# Designing a minibinder for the C2 domain of phospholipase C epsilon-1

The target is the C2 domain of *Caenorhabditis elegans* 1-phosphatidylinositol 4,5-bisphosphate phosphodiesterase epsilon-1.

Target sequence: LLYNKFLPLSKDIAGHSALLLNLTIISGQHVYPNTHYASLYVEIEVIGIHNDCVREKSKVVQRNSVNPIWNHTTQLRIACVDLAFLRIAVCDSGQNGRVVAHRVVPVKCIRPGFRHLPLRTPTNLPI

Starting binder: EIYIAFRSASGIVIYLYKDGSYFVKDLNDPDDPILELDADGDIIDPPSFDDDDADIFLKIKIN

Every structure and binding outcome here is a prediction from a computed model, not a measurement.

## The binder's first strand and loops

Problem. Binder Tyr3 has no steady target contact, and Asp31 grazes target Thr123. Does Y3F+D31N bring stronger predicted binding than the starting baseline?

Solution. No, predicted binding roughly matches it, so the baseline stays. Phe3 brushes target Leu83 and Asn31 still grazes Thr123, probably too lightly to matter.

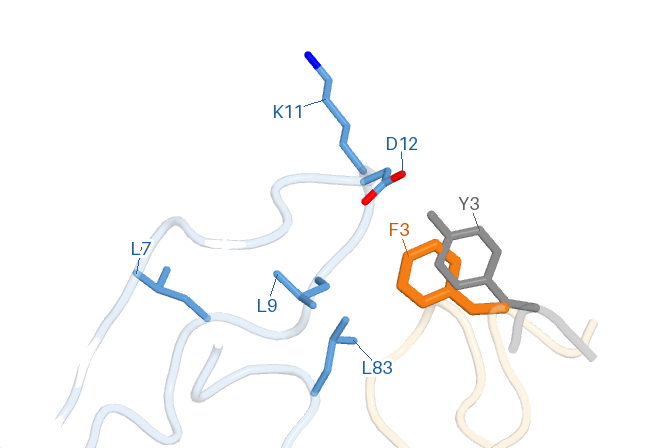
Y3F near target Asp12 and Leu83, with the old side chain gray, the new one orange and target residues blue. Here and below, any dashes link polar atoms that lie close in one sampled model; only those that persist from model to model count as bonds in the text.

Problem. Binder Ile4 packs against target Leu7 and Leu83, Asp52 makes no steady contact, and Asp55 grazes target Gln29 and His30. Is I4R+D52S+D55R expected to strengthen, weaken or preserve binding?

Solution. It strengthens binding greatly, by this estimate, and becomes the baseline. Arg4 retains target Leu83, Ser52 brushes Leu119 and Thr121, and Arg55 hydrogen-bonds to Gln29. The binder's fourth strand slides by two residues, putting Ile56 where Leu58 sat, against target Trp70 and Ile88. This new register, or alignment of paired strands, may explain the gain, though no swap is isolated.

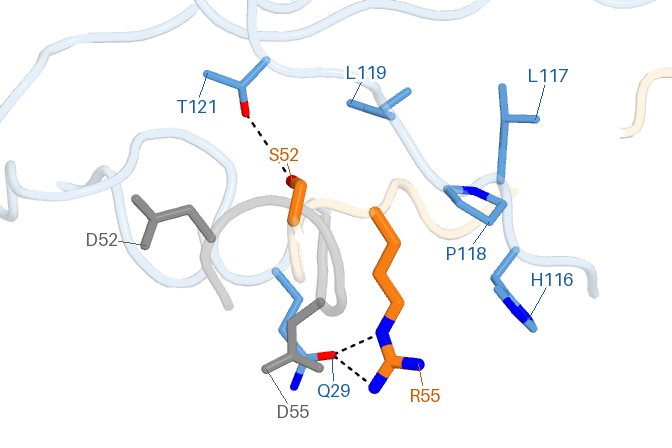
D55R and D52S near target Gln29, Leu119 and Thr121, with the old binder overlaid on the new pose.

Problem. Binder Tyr22 lies against target Phe85 and Pro106 and hydrogen-bonds to Val104's backbone; Ala54 touches target Val31 and pairs with Leu119. After Y22L+A54V, does the modelled binder bind more or less avidly?

Solution. Less avidly, the model suggests. Val54 reaches target His30 and Ala101, but Leu22 keeps only Phe85. Losing tyrosine's reach and hydroxyl may outweigh the added packing.

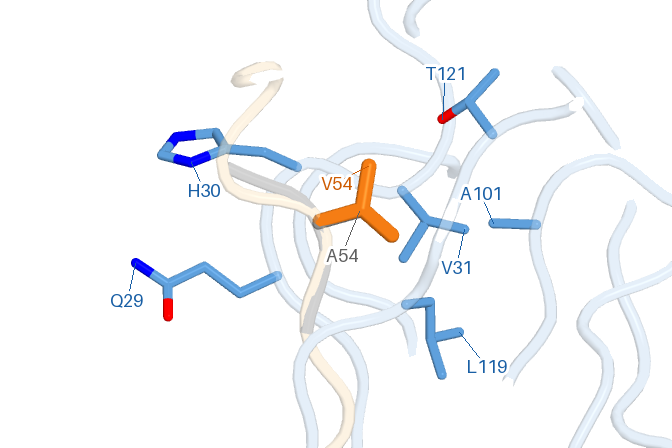
A54V among target His30, Val31, Ala101 and Leu119.

## The second and fourth strands

Problem. Binder Asp32 forms a salt bridge with target Arg120, Ile56 nestles among target Trp70, Ile88, Val90 and Leu119, and Lys61 pairs with target Asn22. Does D32Y+I56M+K61I weaken predicted binding?

Solution. Yes, sharply. Tyr32 merely rests on target Arg120. Met56 leaves the hydrophobic pocket for target Pro33 and Thr121, while Ile61 pairs with Thr24, suggesting a costly return to the starting register.

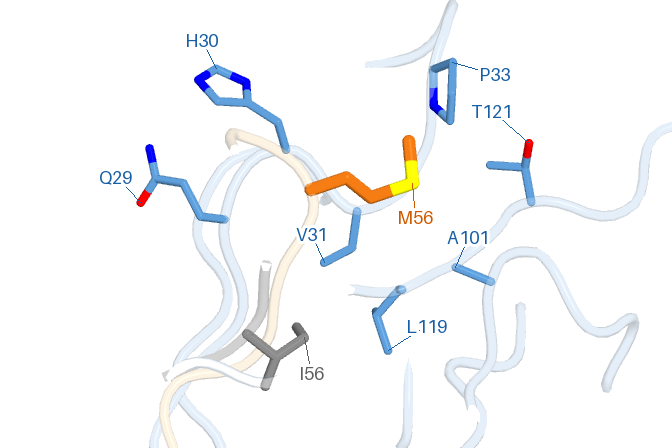
I56M near target Pro33, Leu119 and Thr121, with the old binder overlaid on the new pose.

Problem. Binder Ile14 and Leu16 cover target Phe85, and Ile14 also meets target Ile47. What happens to predicted affinity with I14M+L16I?

Solution. Predicted affinity falls steeply. Met14 loses target Ile47, and Ile16 trades Phe85 for Leu83. This patch apparently needs the fitting shape as well as hydrophobicity.

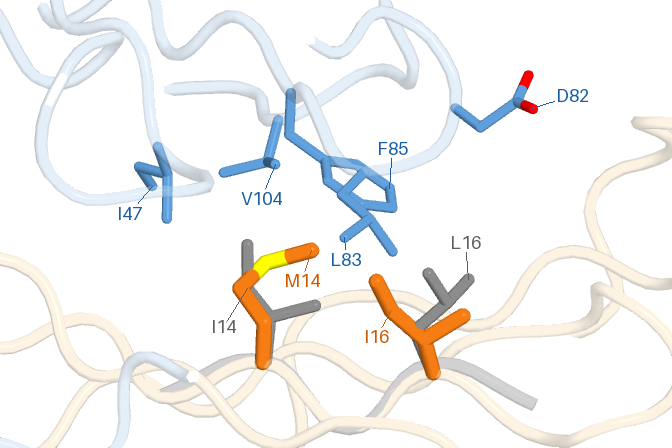
I14M and L16I beside target Ile47, Leu83 and Phe85.

Problem. Binder Ala39 grazes target Pro106 and Cys109, Ala54 touches target Val31, and Phe57 lies against target Gln29 and His116. Could A39L+A54I+F57Q cost the binder some predicted grip?

Solution. Yes, the modelled grip loosens greatly. Leu39 only brushes target Cys109, Ile54 adds Ala101, and Gln57 hydrogen-bonds to Ser27 but leaves Gln29. The new bond may be poor compensation for an aromatic ring.

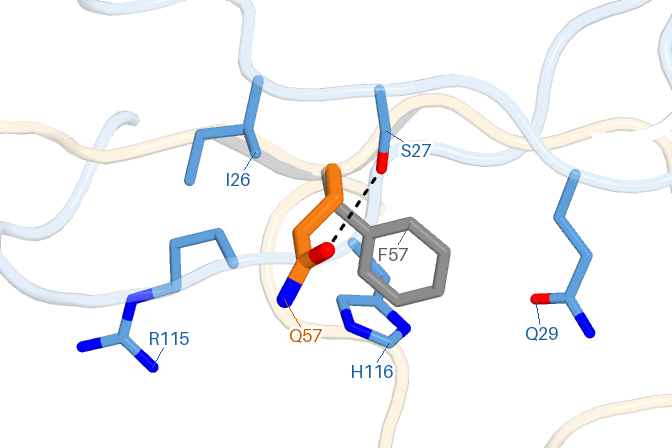
F57Q near target Ile26, Ser27, Gln29 and His116.

Problem. Binder Arg4 touches target Leu83, Phe57 pairs with target Ile26 and Ser27, and Lys59 pairs with target Thr24. Does R4W+F57M+K59L bring stronger predicted binding than the baseline?

Solution. No, predicted binding weakens greatly, although Trp4 adds target Asn4 and Phe6. Met57 now pairs with target Gln29, and Leu59 with Ile26 and Ser27. The strand has slipped back, a likely cause.

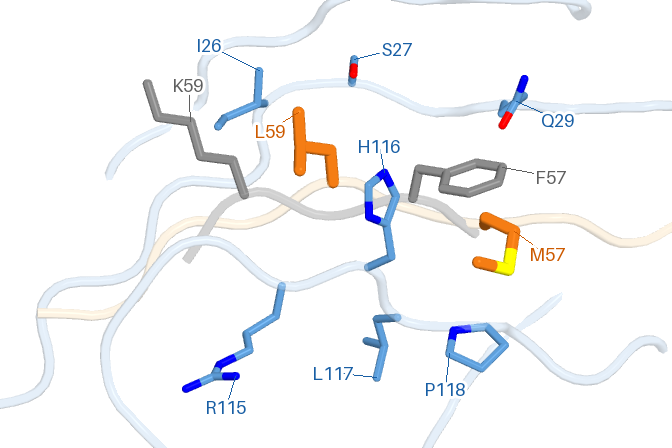
F57M and K59L near target Ile26, Gln29 and His116, with the old binder overlaid on the new pose.

Problem. Binder Leu16 rests on target Phe85, and Ile62 on target Leu19. Is L16F+I62V expected to strengthen, weaken or preserve binding?

Solution. It weakens binding greatly, by this estimate. Both contacts survive, and Phe16 adds target Leu83. Elsewhere, binder Ser8 loses a hydrogen bond to target Glu45, but the contacts do not readily explain so large a drop.

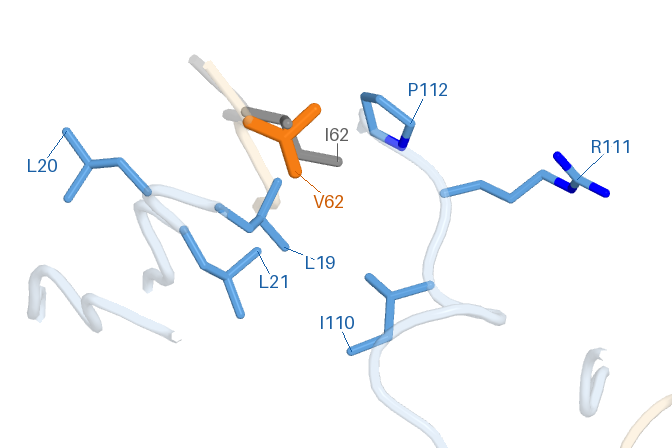
I62V near target Leu19, Leu20 and Leu21.

Problem. Binder Ser10 hydrogen-bonds to target Glu45 and Arg87, Leu16 covers target Phe85, and Ile60 packs against target Ile110, Arg111, Pro112 and Arg115. After S10H+L16H+I60S, does the modelled binder bind more or less avidly?

Solution. Far less avidly, the model suggests. His10 switches to target Arg55, His16 loses steady contact, and Ser60 exchanges its packing for a hydrogen bond to target Arg111's backbone. Polar side chains probably leave these nonpolar surfaces poorly covered.

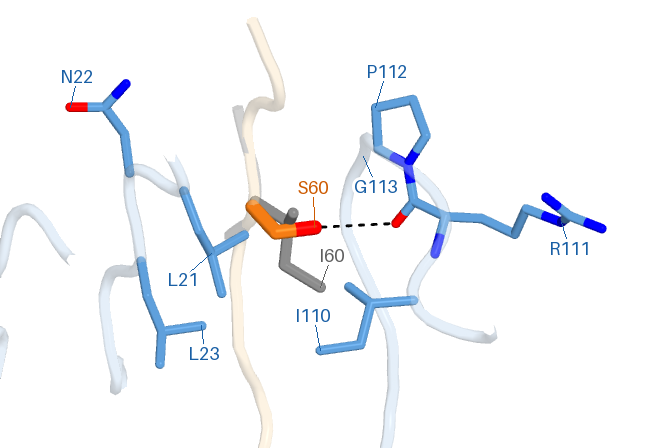
I60S beside target Ile110, Arg111, Pro112 and Gly113.

Problem. Binder Phe57 lies against target Gln29 and His116, and Leu58 against target Leu23 and Ile25. Does F57I+L58V weaken predicted binding?

Solution. Yes, it does. Backbone pairing holds and Val58 keeps its partners, but Ile57 trades target Gln29 for Ile26. The smaller side chains may fill these sites less well.

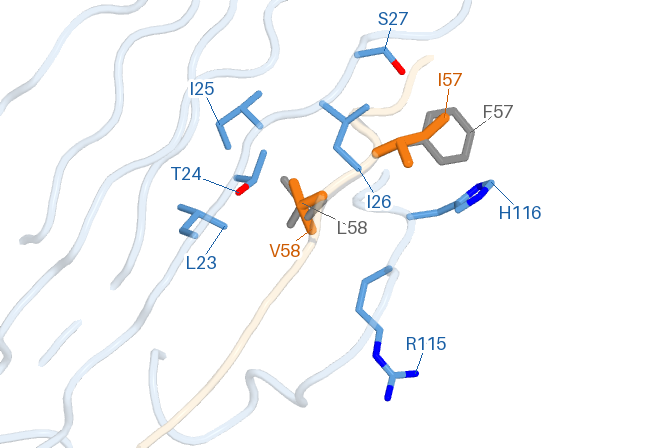
L58V and F57I near target Leu23, Ile25, Ile26 and His116.

Problem. Binder Tyr3 now hydrogen-bonds to target Asp12, Ile56 occupies the target's Trp70 pocket, and Phe57 pairs with target Ile26 and Ser27. What happens to predicted affinity with Y3L+I56R+F57L?

Solution. Predicted affinity falls steeply. Leu3 only brushes target Leu83, Arg56 moves out to hydrogen-bond with Thr121, and Leu57 pairs with Gln29. Burying a charge is costly, which may drive this slip to the starting register.

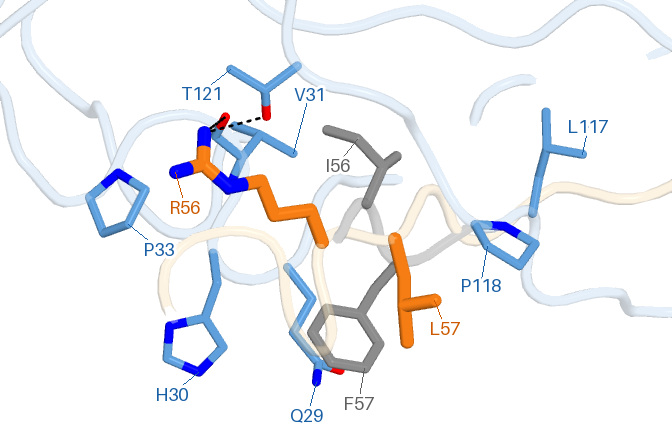
I56R and F57L near target Gln29, Pro33 and Thr121, with the old binder overlaid on the new pose.

## The loops and surrounding strands

Problem. Binder Asp29 hydrogen-bonds to target Thr123 and touches Pro122 and Asn124; Asp32 forms a salt bridge with target Arg120. Could D29Y+D32A cost the binder some predicted grip?

Solution. No, the modelled grip tightens, and this variant becomes the baseline. Tyr29 packs against target Pro122 and Thr123, and Ala32 against Thr123. Binder Asp50 and Asp51 engage target Arg120, so the lost bridge may be dispensable, while uncharged side chains may better suit the neighboring proline and threonine.

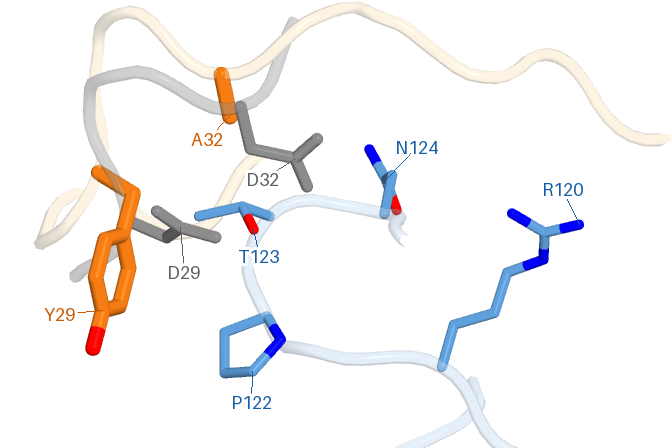
D29Y and D32A beside target Arg120, Pro122, Thr123 and Asn124.

Problem. Binder Asp51 forms a salt bridge with target Arg120, and Ile60 packs around target Ile110, Pro112 and Arg115. Does D51E+I60V bring stronger predicted binding than the baseline?

Solution. No, predicted binding is about equal, and the baseline stays. Glu51 makes no steady contact, suggesting this bridge is expendable too. Val60 loses target Arg115 but keeps the remaining packing, which apparently suffices.

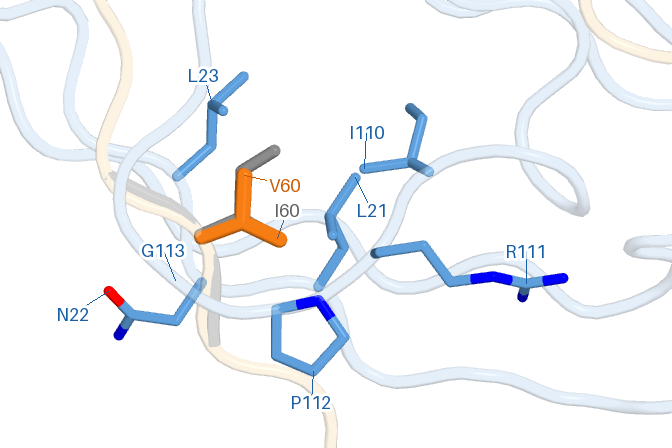
I60V beside target Ile110, Arg111 and Pro112.

Problem. Binder Phe6 covers target Gly48, Leu83 and Phe85, Ser8 touches target Ile47, and Phe57 lies against target Gln29 and His116. Is F6V+S8I+F57Y expected to strengthen, weaken or preserve binding?

Solution. It weakens binding, by this estimate. Tyr57 keeps its packing and adds a hydrogen bond to target Gln29, but Val6 only grazes the surface and Ile8 loses steady contact. The first strand is the likelier source of the loss.

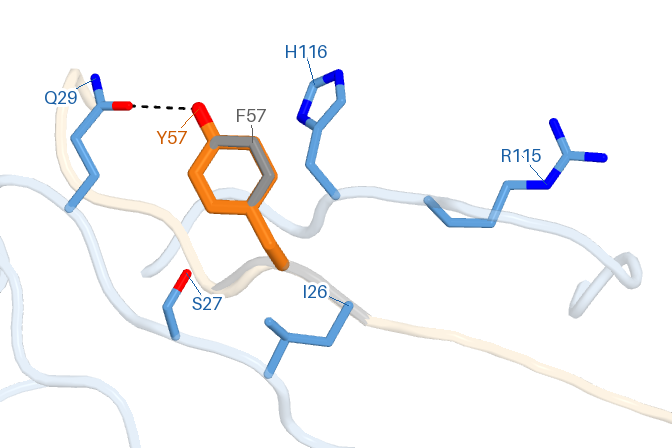
F57Y near target Gln29 and His116.

Problem. Binder Tyr22 covers target Phe85, Val104 and Pro106, Ala32 touches target Thr123, and Asp51 engages target Arg120. After Y22R+A32L+D51G, does the modelled binder bind more or less avidly?

Solution. Far less avidly, the model suggests. Leu32 keeps target Thr123 and Gly51 loses the bridge, while Arg22 gives up both packing and hydrogen bonding with target Val104. Since the bridge seemed expendable, a charge on this hydrophobic patch is the stronger suspect.

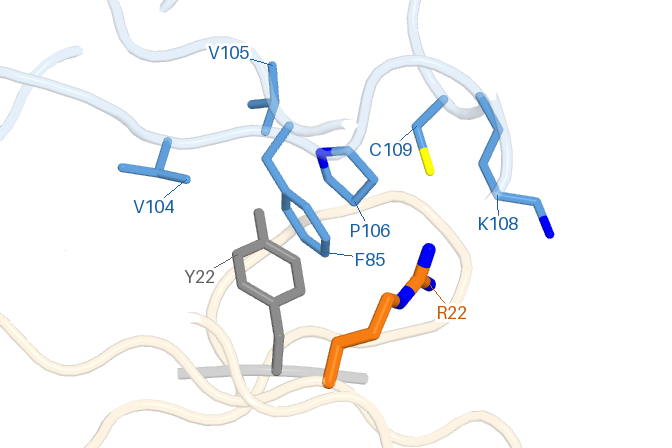
Y22R near target Phe85, Val104 and Pro106.

Problem. Binder Arg7 grazes target Ile47, and Phe57 lies against target Gln29 and His116. Does R7I+F57K weaken predicted binding?

Solution. Yes, it does. Ile7 makes no steady contact, and Lys57 trades target Gln29 for Ile26. A flexible, charged chain may replace the flat ring poorly.

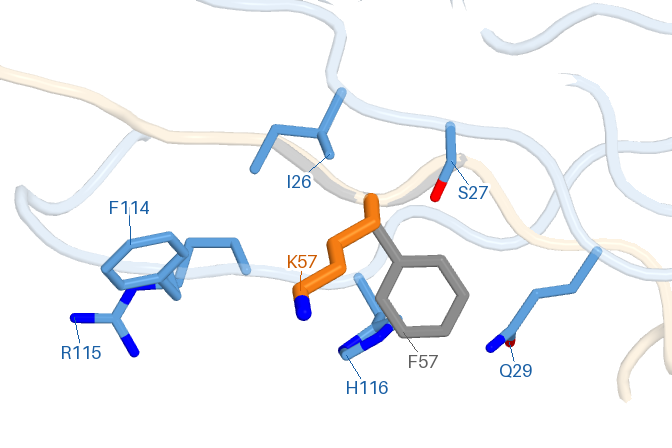
F57K near target Ile26, Gln29 and His116.

Problem. Binder Tyr22 hydrogen-bonds to the backbone of target Val104, Ser52 to those of target Leu119 and Ile127, and Asp53 pairs with Ile127. What happens to predicted affinity with Y22F+S52D+D53P?

Solution. Predicted affinity falls. Phe22 loses target Val104, Asp52 has no steady contact, and Pro53 only brushes target Gln29. Each swap removes a hydrogen-bond donor, a plausible shared cause.

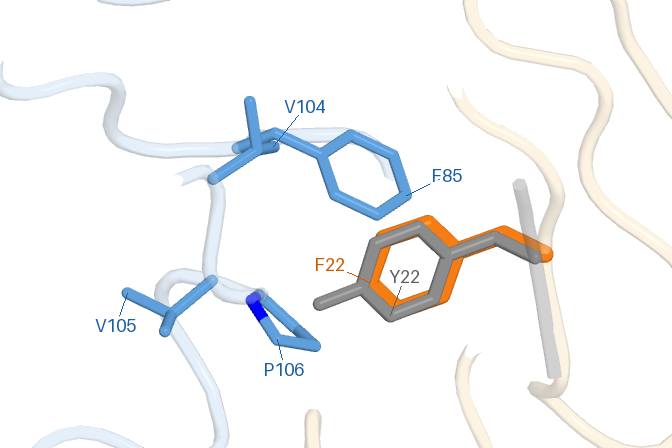
Y22F near target Phe85, Val104 and Pro106.

## What the target wants

The best variant carries I4R+D29Y+D32A+D52S+D55R and is predicted to bind far better than the starting binder.

Final binder: EIYRAFRSASGIVIYLYKDGSYFVKDLNYPDAPILELDADGDIIDPPSFDDSDARIFLKIKIN

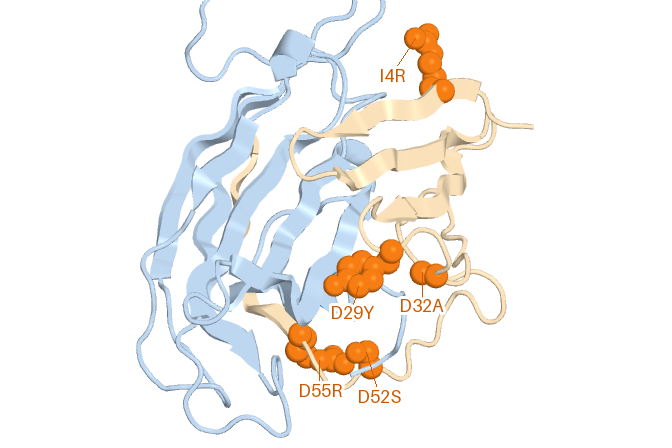
The final complex, with the target pale blue, the binder pale orange and side chains that differ from the start as orange spheres.

The predictions favor a fourth binder strand paired along target Leu20 to Gln29 and Gly113 to Leu119, in the register that accompanies Ser52 and Arg55. It carries Ile56 in the Trp70 pocket, an aromatic ring at 57, leucine at 58, and isoleucine or valine at 60.

Over target Ile47, Phe85 and Val104, they favor binder Phe6, Ile14, Leu16 and Tyr22 with its hydroxyl. Beside target Pro122 and Thr123, they favor binder Tyr29 with Ala32.

Because swaps came in groups, these individual preferences are inferences. The predictions argue against charged or small polar side chains at binder positions 22, 56 and 60, extra bulk that displaces the existing fit, and anything that returns the fourth strand to its starting register.